A helical minibinder against the lactonase AiiB

The starting design is an 85-residue minibinder that rests its first and third helices against the target, the N-acyl homoserine lactonase AiiB. All structures and binding effects here are model predictions, and experiments might show something different.

Target sequence: MLGMRSIVVGDIEIHALSDGRLQLPSSFFPGLRGKRSAPSTVPVVIGAFLIRTGDRTVLVDTGFGPRASGEPHLPQHSKEQLHPVVSAAEPEHTGGLPAALAEAGVAREDIHTVVLTHLHADHIGWVAPNGEPYFPNAEVRYGTPDWAAFIEPAGRHDRGRVALEALRAQGKLRPLSDGEVVAPGVTVRHAPGHTPGHHVLEAADQDRRVVLIGDVFQIPEQMADPAIGGASDFDPGQAELTRRRWLGEVAGTGAIVAAAHFPKEPFFRIAADRTVEPVSAVAAS

Starting design: LKKRAEEMVKAQRDMIQMVKDAGADDLSKLANKLQEFIDYYEESVRKGTDDNEVAKRLHFLFMKFYEAFIIQYYDAKEKAAKKAQ

A model of the two together, with the target as the first chain:
């Protein structure tokens, strides 16, 4: 089953990557507990996507990041503790993004652009985990309203603030603009609500497209019922409106949706009747 | 839109209660502080003194709790696995 989590749309290649996984209580998603078959916990992947298009390689989100451990080669003797090494995953699932990139045949030096869909902790974890750009040749793109929401109010030792300030000090950060083309065939769209600076990506070749949906949807049940919200929504009313908008943008259109947090099938189509139709990880041609 | 904010706050309270019921002692102190701010937020809504800054602070505090929850959960599982050896 290795390598089954990739798709190809024309000349655009997209790989689903995992940094780790979580089990969240179903109460994290209000309205889910009222569903007839809702489990007590919901699995969530800490996911990312790799896009190869033209001569460009784009990484969409960077997971939760590495975990501090007693391993001999980690800098556990540093007086300053200069890197924010924190991981939420179990050791075998913790900090998995580097291994996932290696399996996809991509070195961290090969990444030209990192696009952060939003600035929650489980999406920025690898940008600069030890105070240095982890993707040394990459420009890091982000939505500026999230800086105001998450970085400005953070203390000077906050993990995300330390990492993003380090990138800024090295000239590695550049804001997104709504509608901007960030790589051949790859456009960002402002999709606020879950966070104020949230963006989705659209990868398109001719009349075929993939929507990398970010956290507009965090679990599959929200696609069937966009009224189901989440405890992590910054603006829950706007987040619902954005879920309804993007459901309307993709249902019945043949577009592929790529959902980073979905554990089983990260690529799928939504039929006009709202049936979710998984796409094989083998090329969707 | 106010209904969705109430549902979100209820979800946050439910997660706090789940942490307390599970006896995750280190996380319980942070959960108590978050609970106090949720109470403040709801009182400000009742008094009509809430604004966007109060809502932003609530979200920020919840996301810090969530980050700590992620860390604490896997640390506890790792310790339990080592004791079972």
């Amino acid at each position: 089953m290795l390598g089954m989590r990739s798709i190809v749309v024309g000349d655009i290649e997209i790989h689903a990557l995992s940094d780790g996984r979580l089990q969240l209580p179903s109460s994290f998603f209000p309205g889910l507990r009222g569903k007839r078959s809702a489990p007590s916990t919901v699995p969530v992947v800490i996911g990312a996507f790799l896009i190869r298009t033209g001569d460009r390689t784009v990484l969409v989100d960077t997971g939760f990041g590495p975990r501090a451990s007693g391993e001999p080669h980690l800098p556990q003797h540093s007086k300053e503790q200069l890197h924010p090494v924190v991981s939420a995953a179990e050791p075998e699932h913790t900090g998995g993004l580097p291994a996932a990139l290696a399996e996809a045949g991509v070195a961290r030096e090969d990444i030209h652009t990192v696009v952060l869909t939003h600035l929650h902790a489980d999406h920025i974890g690898w940008v600069a985990p030890n105070g240095e750009p982890y993707f040394p040749n990459a420009e890091v793109r982000y939505g500026t309203p999230d800086w105001a929401a998450f970085i400005e109010p953070a203390g000077r030792h906050d993990r995300g603030r330390v990492a993003l300030e380090a990138l800024r000090a090295q000239g590695k950060l550049r804001p997104l603009s709504d509608g901007e083309v960030v790589a051949p065939g790859v456009t960002v769209r402002h999709a606020p609500g879950h966070t104020p600076g949230h963006h989705v990506l659209e990868a398109a070749d001719q009349d075929r497209r993939v929507v990398l949906i970010g956290d507009v949807f965090q679990i599959p049940e929200q696609m069937a019922d966009p009224a189901i919200g989440g405890a992590s929504d910054f603006d829950p009313g706007q987040a619902e409106l954005t879920r309804r908008r993007w459901l309307g943008e993709v249902a019945g259109t043949g577009a592929i949706v790529a959902a980073a947090h979905f554990p089983k099938e990260p690529f799928f189509r939504i039929a006009a009747d709202r049936t979710v139709e998984p796409v094989s990880a083998v090329a969707a041609s | 839109l106010k209904k969705r904010a109430e549902e979100m706050v209820k979800a946050q309270r439910d997660m706090i209660q789940m942490v307390k019921d599970a006896g995750a002692d280190d996380l319980s102190k942070l959960a108590n502080k978050l609970q106090e701010f949720i109470d403040y937020y709801e009182e400000s809504v009742r008094k009509g003194t809430d604004d966007n800054e109060v809502a932003k602070r609530l979200h920020f505090l919840f996301m810090k709790f969530y980050e700590a929850f992620i860390i604490q959960y896997y640390d506890a599982k790792e310790k339990a696995a080592k004791k079972a050896q």

On the binder's helix 1, Arg4 and Met8 lie against target Pro236, while Met15 meets target Phe28. Helix 3 runs past target Phe234, His120, Phe64 and Leu22. Each round edits the working design, the best so far. Edited residues always belong to the binder, and the partners they touch belong to the target.

Round 1 tries D26E+Y74V. Asp26, in a loop, has no lasting target contact; Tyr74, on helix 3, touches Leu22 and hydrogen-bonds to the Arg21 backbone. By the model's reckoning, the variant is a stronger binder, and it becomes the working design. Val74 rests on His93 and Thr94, while Glu26 finds no steady partner. This round alone cannot divide the credit.

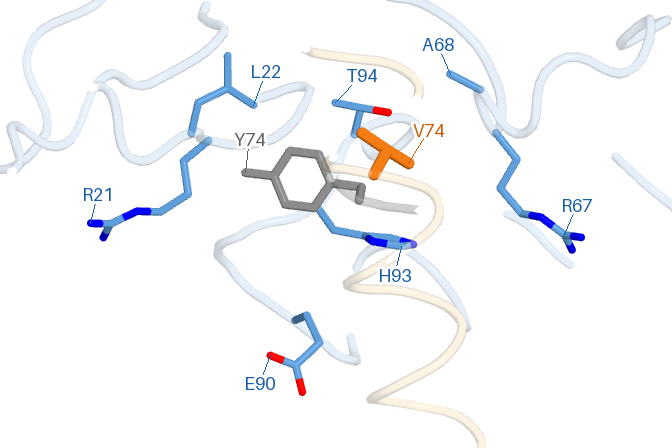
Y74V near target Arg21, Leu22, His93 and Thr94, with the old side chain gray, the new one orange and target residues blue. Throughout, dashed lines are the polar contacts of just the one model drawn; a bond that most other predictions lack is treated as absent in the text.

Round 2 tries M8K+D75T. Met8 lies against Ala231 and Pro236, and Asp75 on helix 3 grazes Ala68. Assuming the binder acquires both edits, the complex is predicted to be less stable. Thr75 still grazes Ala68, and Lys8 adds hydrogen bonds to the Asp233 and Phe234 backbones. These may not repay the cost of partly burying a charge.

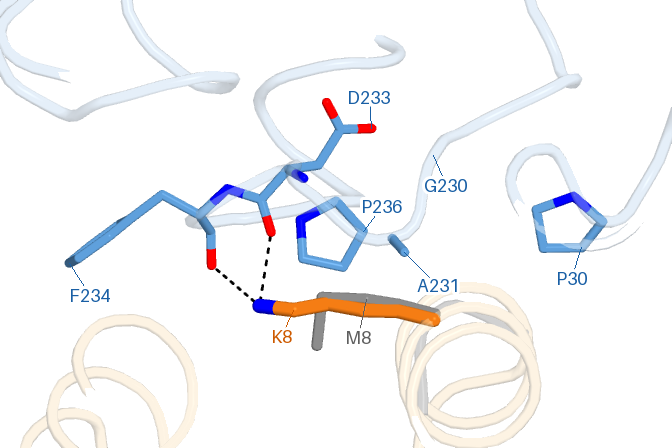
M8K beside target Ala231, Asp233, Phe234 and Pro236.

Round 3 tries Q72D, at a helix 3 position with no steady partner. As far as predicted binding goes, the edit is about neutral, and it is not kept. Asp72 also makes no lasting contact, which probably explains the tolerance.

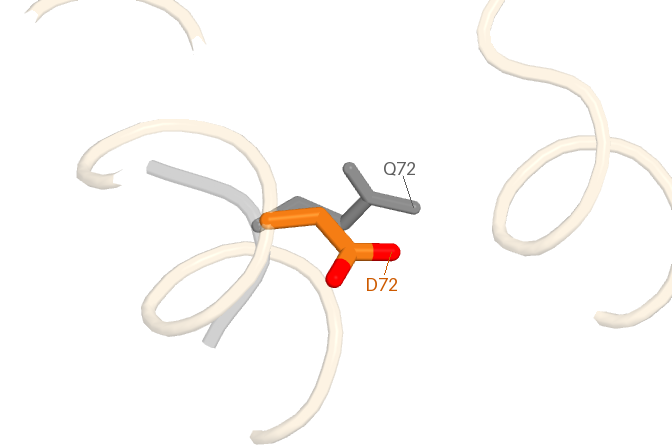
Q72D, with no target residue near enough to draw.

Round 4 tries A5S on helix 1, where alanine only brushes Pro236. With this edit, the binder is expected to bind less readily. Serine brushes the same residue, but binder His59 and Phe62 lose some packing. Serine's lower preference for helices may be responsible.

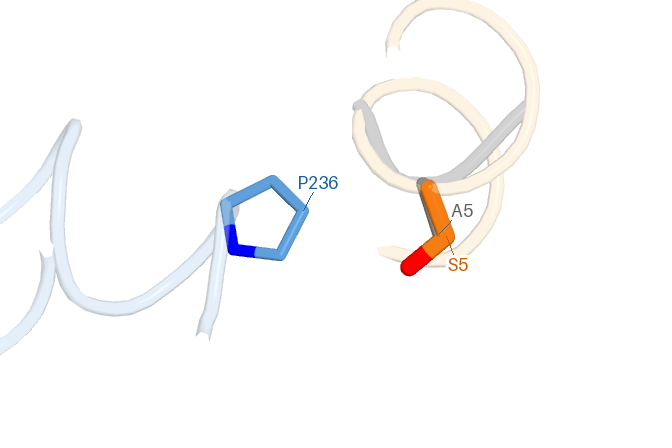
A5S next to target Pro236.

Round 5 tries M63E+Y73V on helix 3. Met63 touches His120 and Ser232; Tyr73 touches Leu22 and hydrogen-bonds to Glu92 and the Gln23 backbone. The model rates this variant a weaker binder than the working design. Glu63 meets His120, Phe150 and the Ala121 backbone, while Val73 merely touches Glu92. Either a buried charge or the lost tyrosine bonds could be the cause.

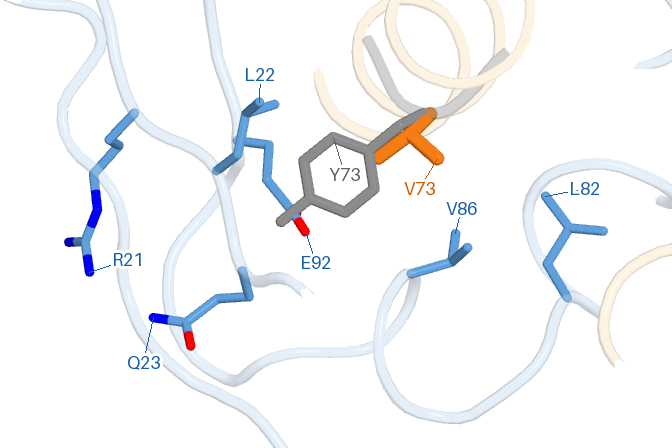
Y73V near target Leu22, Gln23 and Glu92.

Round 6 tries D14N+E67W. Asp14 on helix 1 touches Ser27 and pairs with Arg33; Glu67 on helix 3 touches Phe64 and Ala121 and pairs with Arg159. Given these edits, the modelled complex is far less stable. Asn14 hydrogen-bonds to Ser27, Trp67 reaches Leu22 and Asp122, and the binder shifts. The added packing apparently cannot replace the salt bridges.

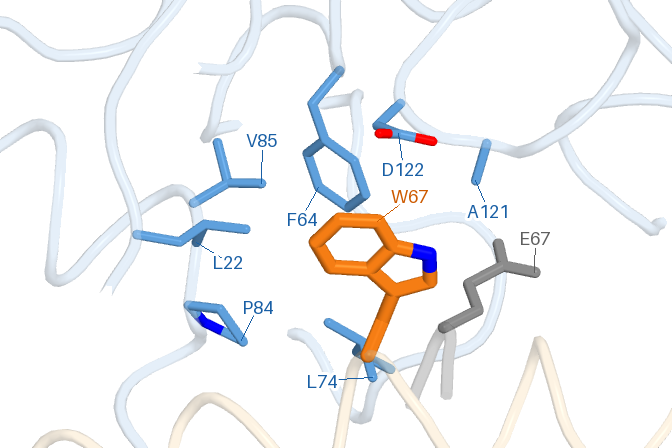
E67W among target Leu22, Phe64, Ala121 and Asp122.

Round 7 tries V74Y, replacing the valine on His93 and Thr94. For predicted binding the edit is beneficial, and it is carried forward. Tyr74 keeps those partners, adds Leu22 and Glu92, and hydrogen-bonds to the Arg21 and His93 backbones, so its reach and hydroxyl probably both help. The binder also resettles: its Arg4 trades a salt bridge with target Glu240 for a bond to the Asp233 backbone, and its Asp14 engages target Pro25 and Ser27.

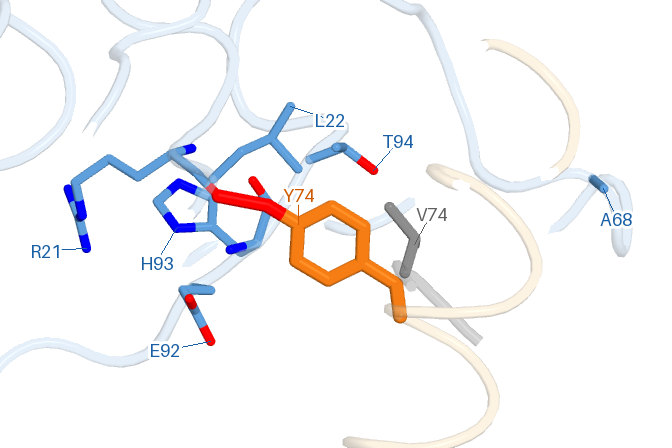
V74Y among target Arg21, Leu22, Glu92, His93 and Thr94.

Round 8 tries K56M+Y73W on helix 3. Lys56 lies along Phe234, and Tyr73 hydrogen-bonds to Glu92. So edited, the binder is predicted to bind far less readily. Met56 adds Ala149, but Trp73 only skims Leu22 and Gln23, and the pose moves. Losing the Glu92 bond is a plausible contributor.

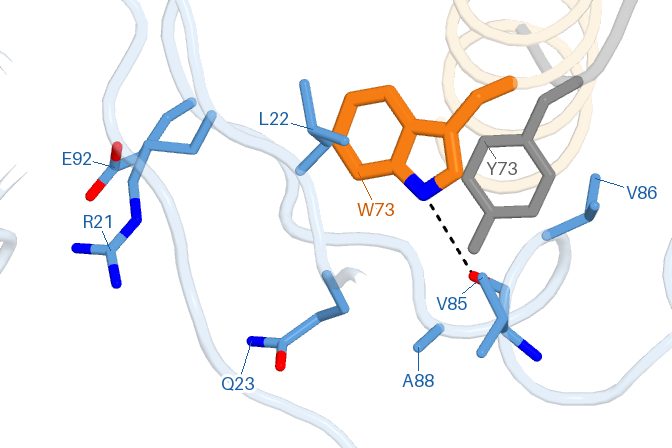
Y73W near target Leu22, Gln23 and Glu92.

Round 9 tries Y73N+K77Y. Both old residues engage Glu92, Lys77 through a salt bridge. By the model's reckoning, the variant binds more weakly. In a shifted pose, Asn73 touches Val86, and Tyr77 meets Ala89, Pro91 and the Glu90 backbone. These contacts seem a poor exchange for the hold on Glu92.

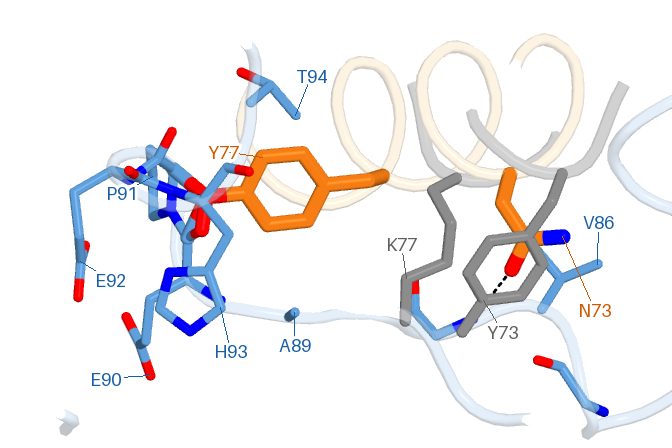
Y73N+K77Y near target Val86, Pro91 and Glu92, with the old binder laid onto the new pose.

Round 10 tries H59N+Y74F. His59 on helix 3 hydrogen-bonds to His120 and nestles against Phe150, Ser232 and Phe234; Tyr74 bonds to the Arg21 and His93 backbones. With both edits, the complex is expected to be less stable. Asn59 bonds to the Ser232 and Asp233 backbones but leaves His120 and Phe150, while Phe74 packs without hydrogen bonds. Either loss could matter.

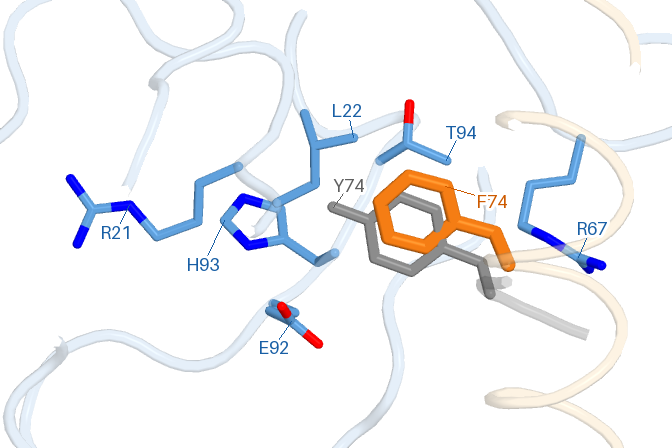
Y74F near target Arg21, Arg67, His93 and Thr94.

Round 11 tries E7A+E78L. Glu7 on helix 1 touches Pro30, and Glu78 on helix 3 pairs with Arg67. As far as computed binding goes, the combination is detrimental. Ala7 still reaches Pro30, and Leu78 lies against Arg67 and His93, suggesting that nonpolar contact does not make up for the charge pair.

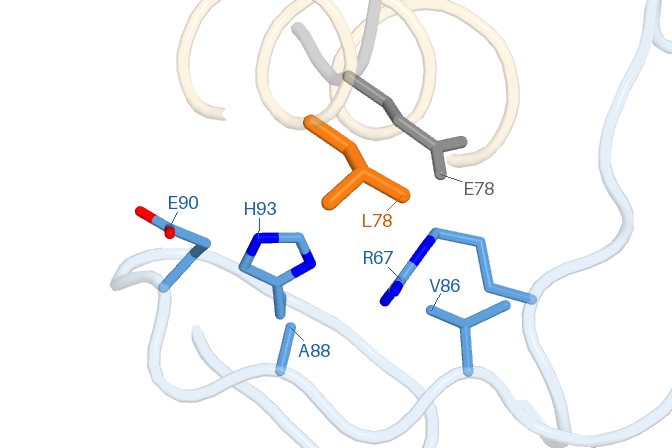
E78L beside target Arg67 and His93.

Round 12 tries M18S+I71K. Met18 on helix 1 spans Gln23, Pro25 and Thr41, and Ile71 on helix 3 touches Phe64. Carrying these edits, the binder binds less readily in the model. Ser18 reaches only Pro25, and Lys71 brings a charge beside Phe64. Both plausibly weaken nonpolar packing.

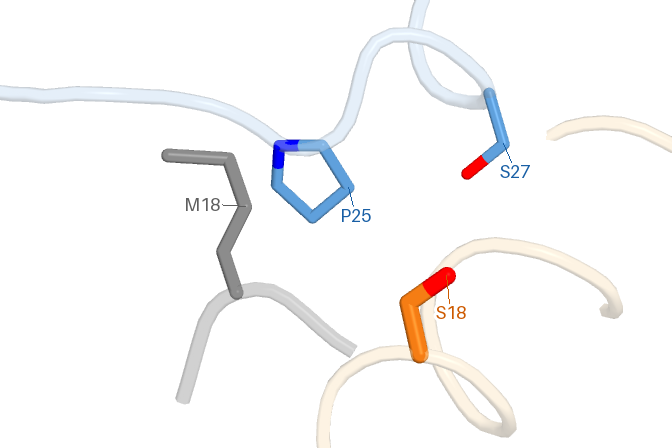
M18S near target Pro25 and Ser27, with the old binder laid onto the new pose.

Round 13 tries R4E+M15D. Arg4 touches Pro236 and bonds to the Asp233 and Phe234 backbones; Met15 covers Pro25 and Phe28. The model judges this a far weaker binder. It cannot place the variant reliably, so the new contacts are unknown. Presumably glutamate cannot donate arginine's hydrogen bonds, and aspartate suits a nonpolar patch poorly.

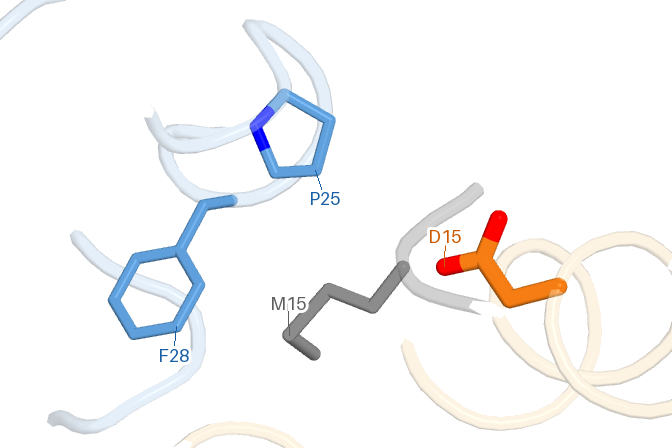
M15D near target Pro25 and Phe28, with the variant laid onto the earlier design's pose.

Round 14 tries R4Y+H59F, replacing the arginine on the Asp233 and Phe234 backbones and the histidine bonded to His120. Assuming both edits, the predicted complex is far less stable. Tyr4 keeps Pro236, and Phe59 keeps Phe150 and Phe234, but the hydrogen bonds vanish. Packing alone appears insufficient at one or both positions.

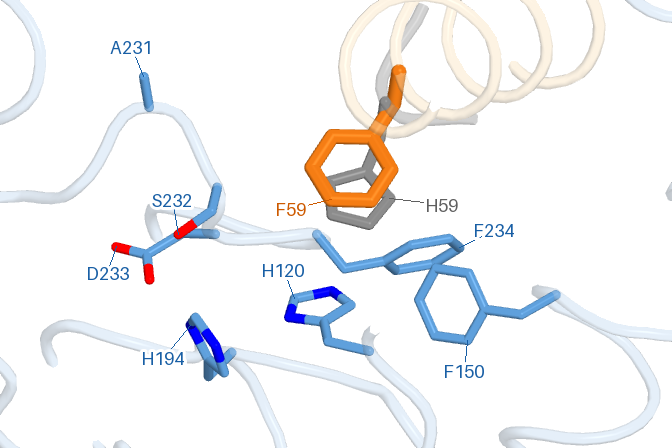
H59F among target His120, Phe150, Ser232 and Phe234.

Round 15 tries M15I, at the methionine covering Pro25 and Phe28. For modelled binding, the edit is strongly detrimental. Ile15 retains only Phe28, and the binder shifts, pulling its Asp14 off target Pro25 and Ser27. The site seems to need methionine's flexible reach as well as its nonpolar character.

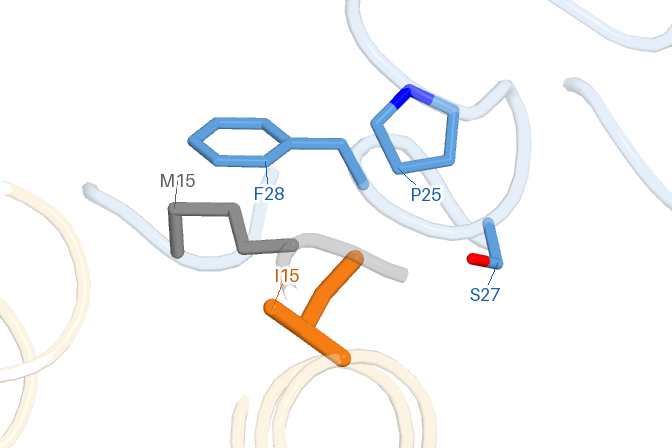
M15I near target Pro25, Ser27 and Phe28, with the old binder laid onto the new pose.

Round 16 tries F69P+E78D on helix 3. Phe69 grazes Gln23 and Leu24, and Glu78 pairs with Arg67. The edited binder is expected to bind far less readily. Asp78 preserves that salt bridge, while Pro69 has no steady partner and binder Glu67 loses target Phe64 and Arg159. Proline probably distorts the helix, although its effect is not isolated.

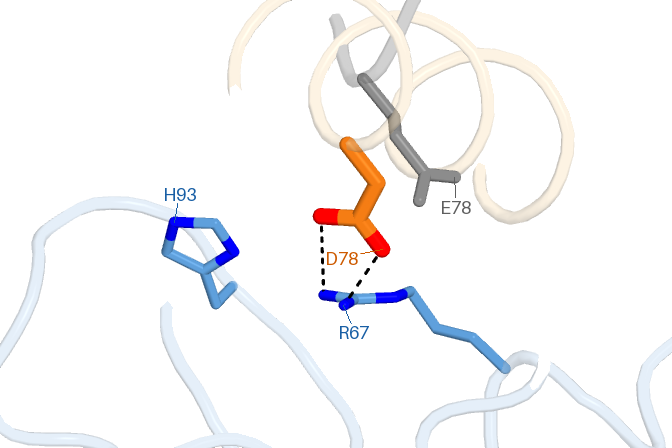
E78D beside target Arg67 and His93.

Round 17 tries R4M+E67N. Arg4 holds the Asp233 and Phe234 backbones, and Glu67 engages Phe64, Ala121 and Arg159. By the model's reckoning, the variant is far weaker. Met4 keeps only Pro236, and Asn67 only Ala121. The lost polar bonds likely outweigh any relief of the repulsion between binder Glu67 and target Asp158.

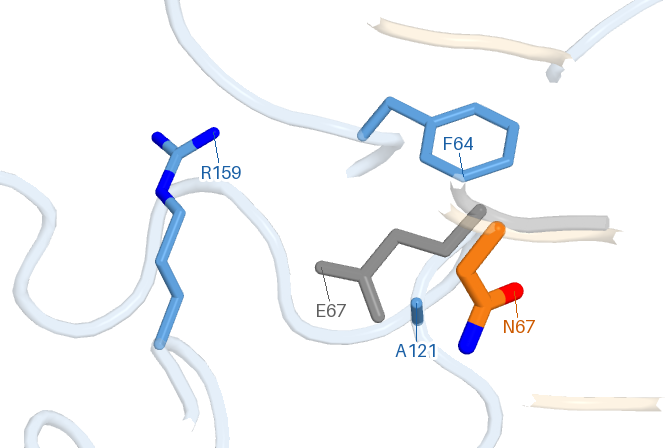
E67N near target Phe64, Ala121 and Arg159.

The best design is the one from round 7, predicted to bind far better than the start. Because position 74 returns to tyrosine, the only net edit is D26E. Glu26 has no steady target partner, so its contacts do not explain the gain.

Final design: LKKRAEEMVKAQRDMIQMVKDAGADELSKLANKLQEFIDYYEESVRKGTDDNEVAKRLHFLFMKFYEAFIIQYYDAKEKAAKKAQ

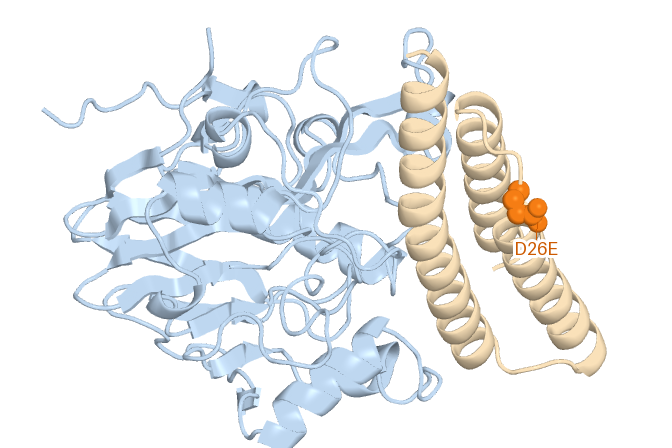
The whole final complex, with the target pale blue, the binder pale orange and the side chain changed by D26E as orange spheres.

On the binder's helix 1, the predictions favor a long hydrogen-bond donor, Arg4, for the target backbone at Asp233 and Phe234, and flexible nonpolar side chains, Met15 and Met18, around target Pro25. On helix 3, they favor rings that both pack and hydrogen-bond: His59 at target His120, Tyr73 at target Glu92, and Tyr74 between target Arg21 and His93. They also favor uncharged Met63 and Ile71, and salt bridges from binder Glu67, Lys77 and Glu78 to target Arg159, Glu92 and Arg67, respectively.

The evidence is cleanest for binder Met15, Tyr74, Ala5 and the loop's Glu26, since the other preferences rest on paired edits. The predictions discourage new charges at packing positions, proline within helix 3, and trading hydrogen bonds or salt bridges for bulk.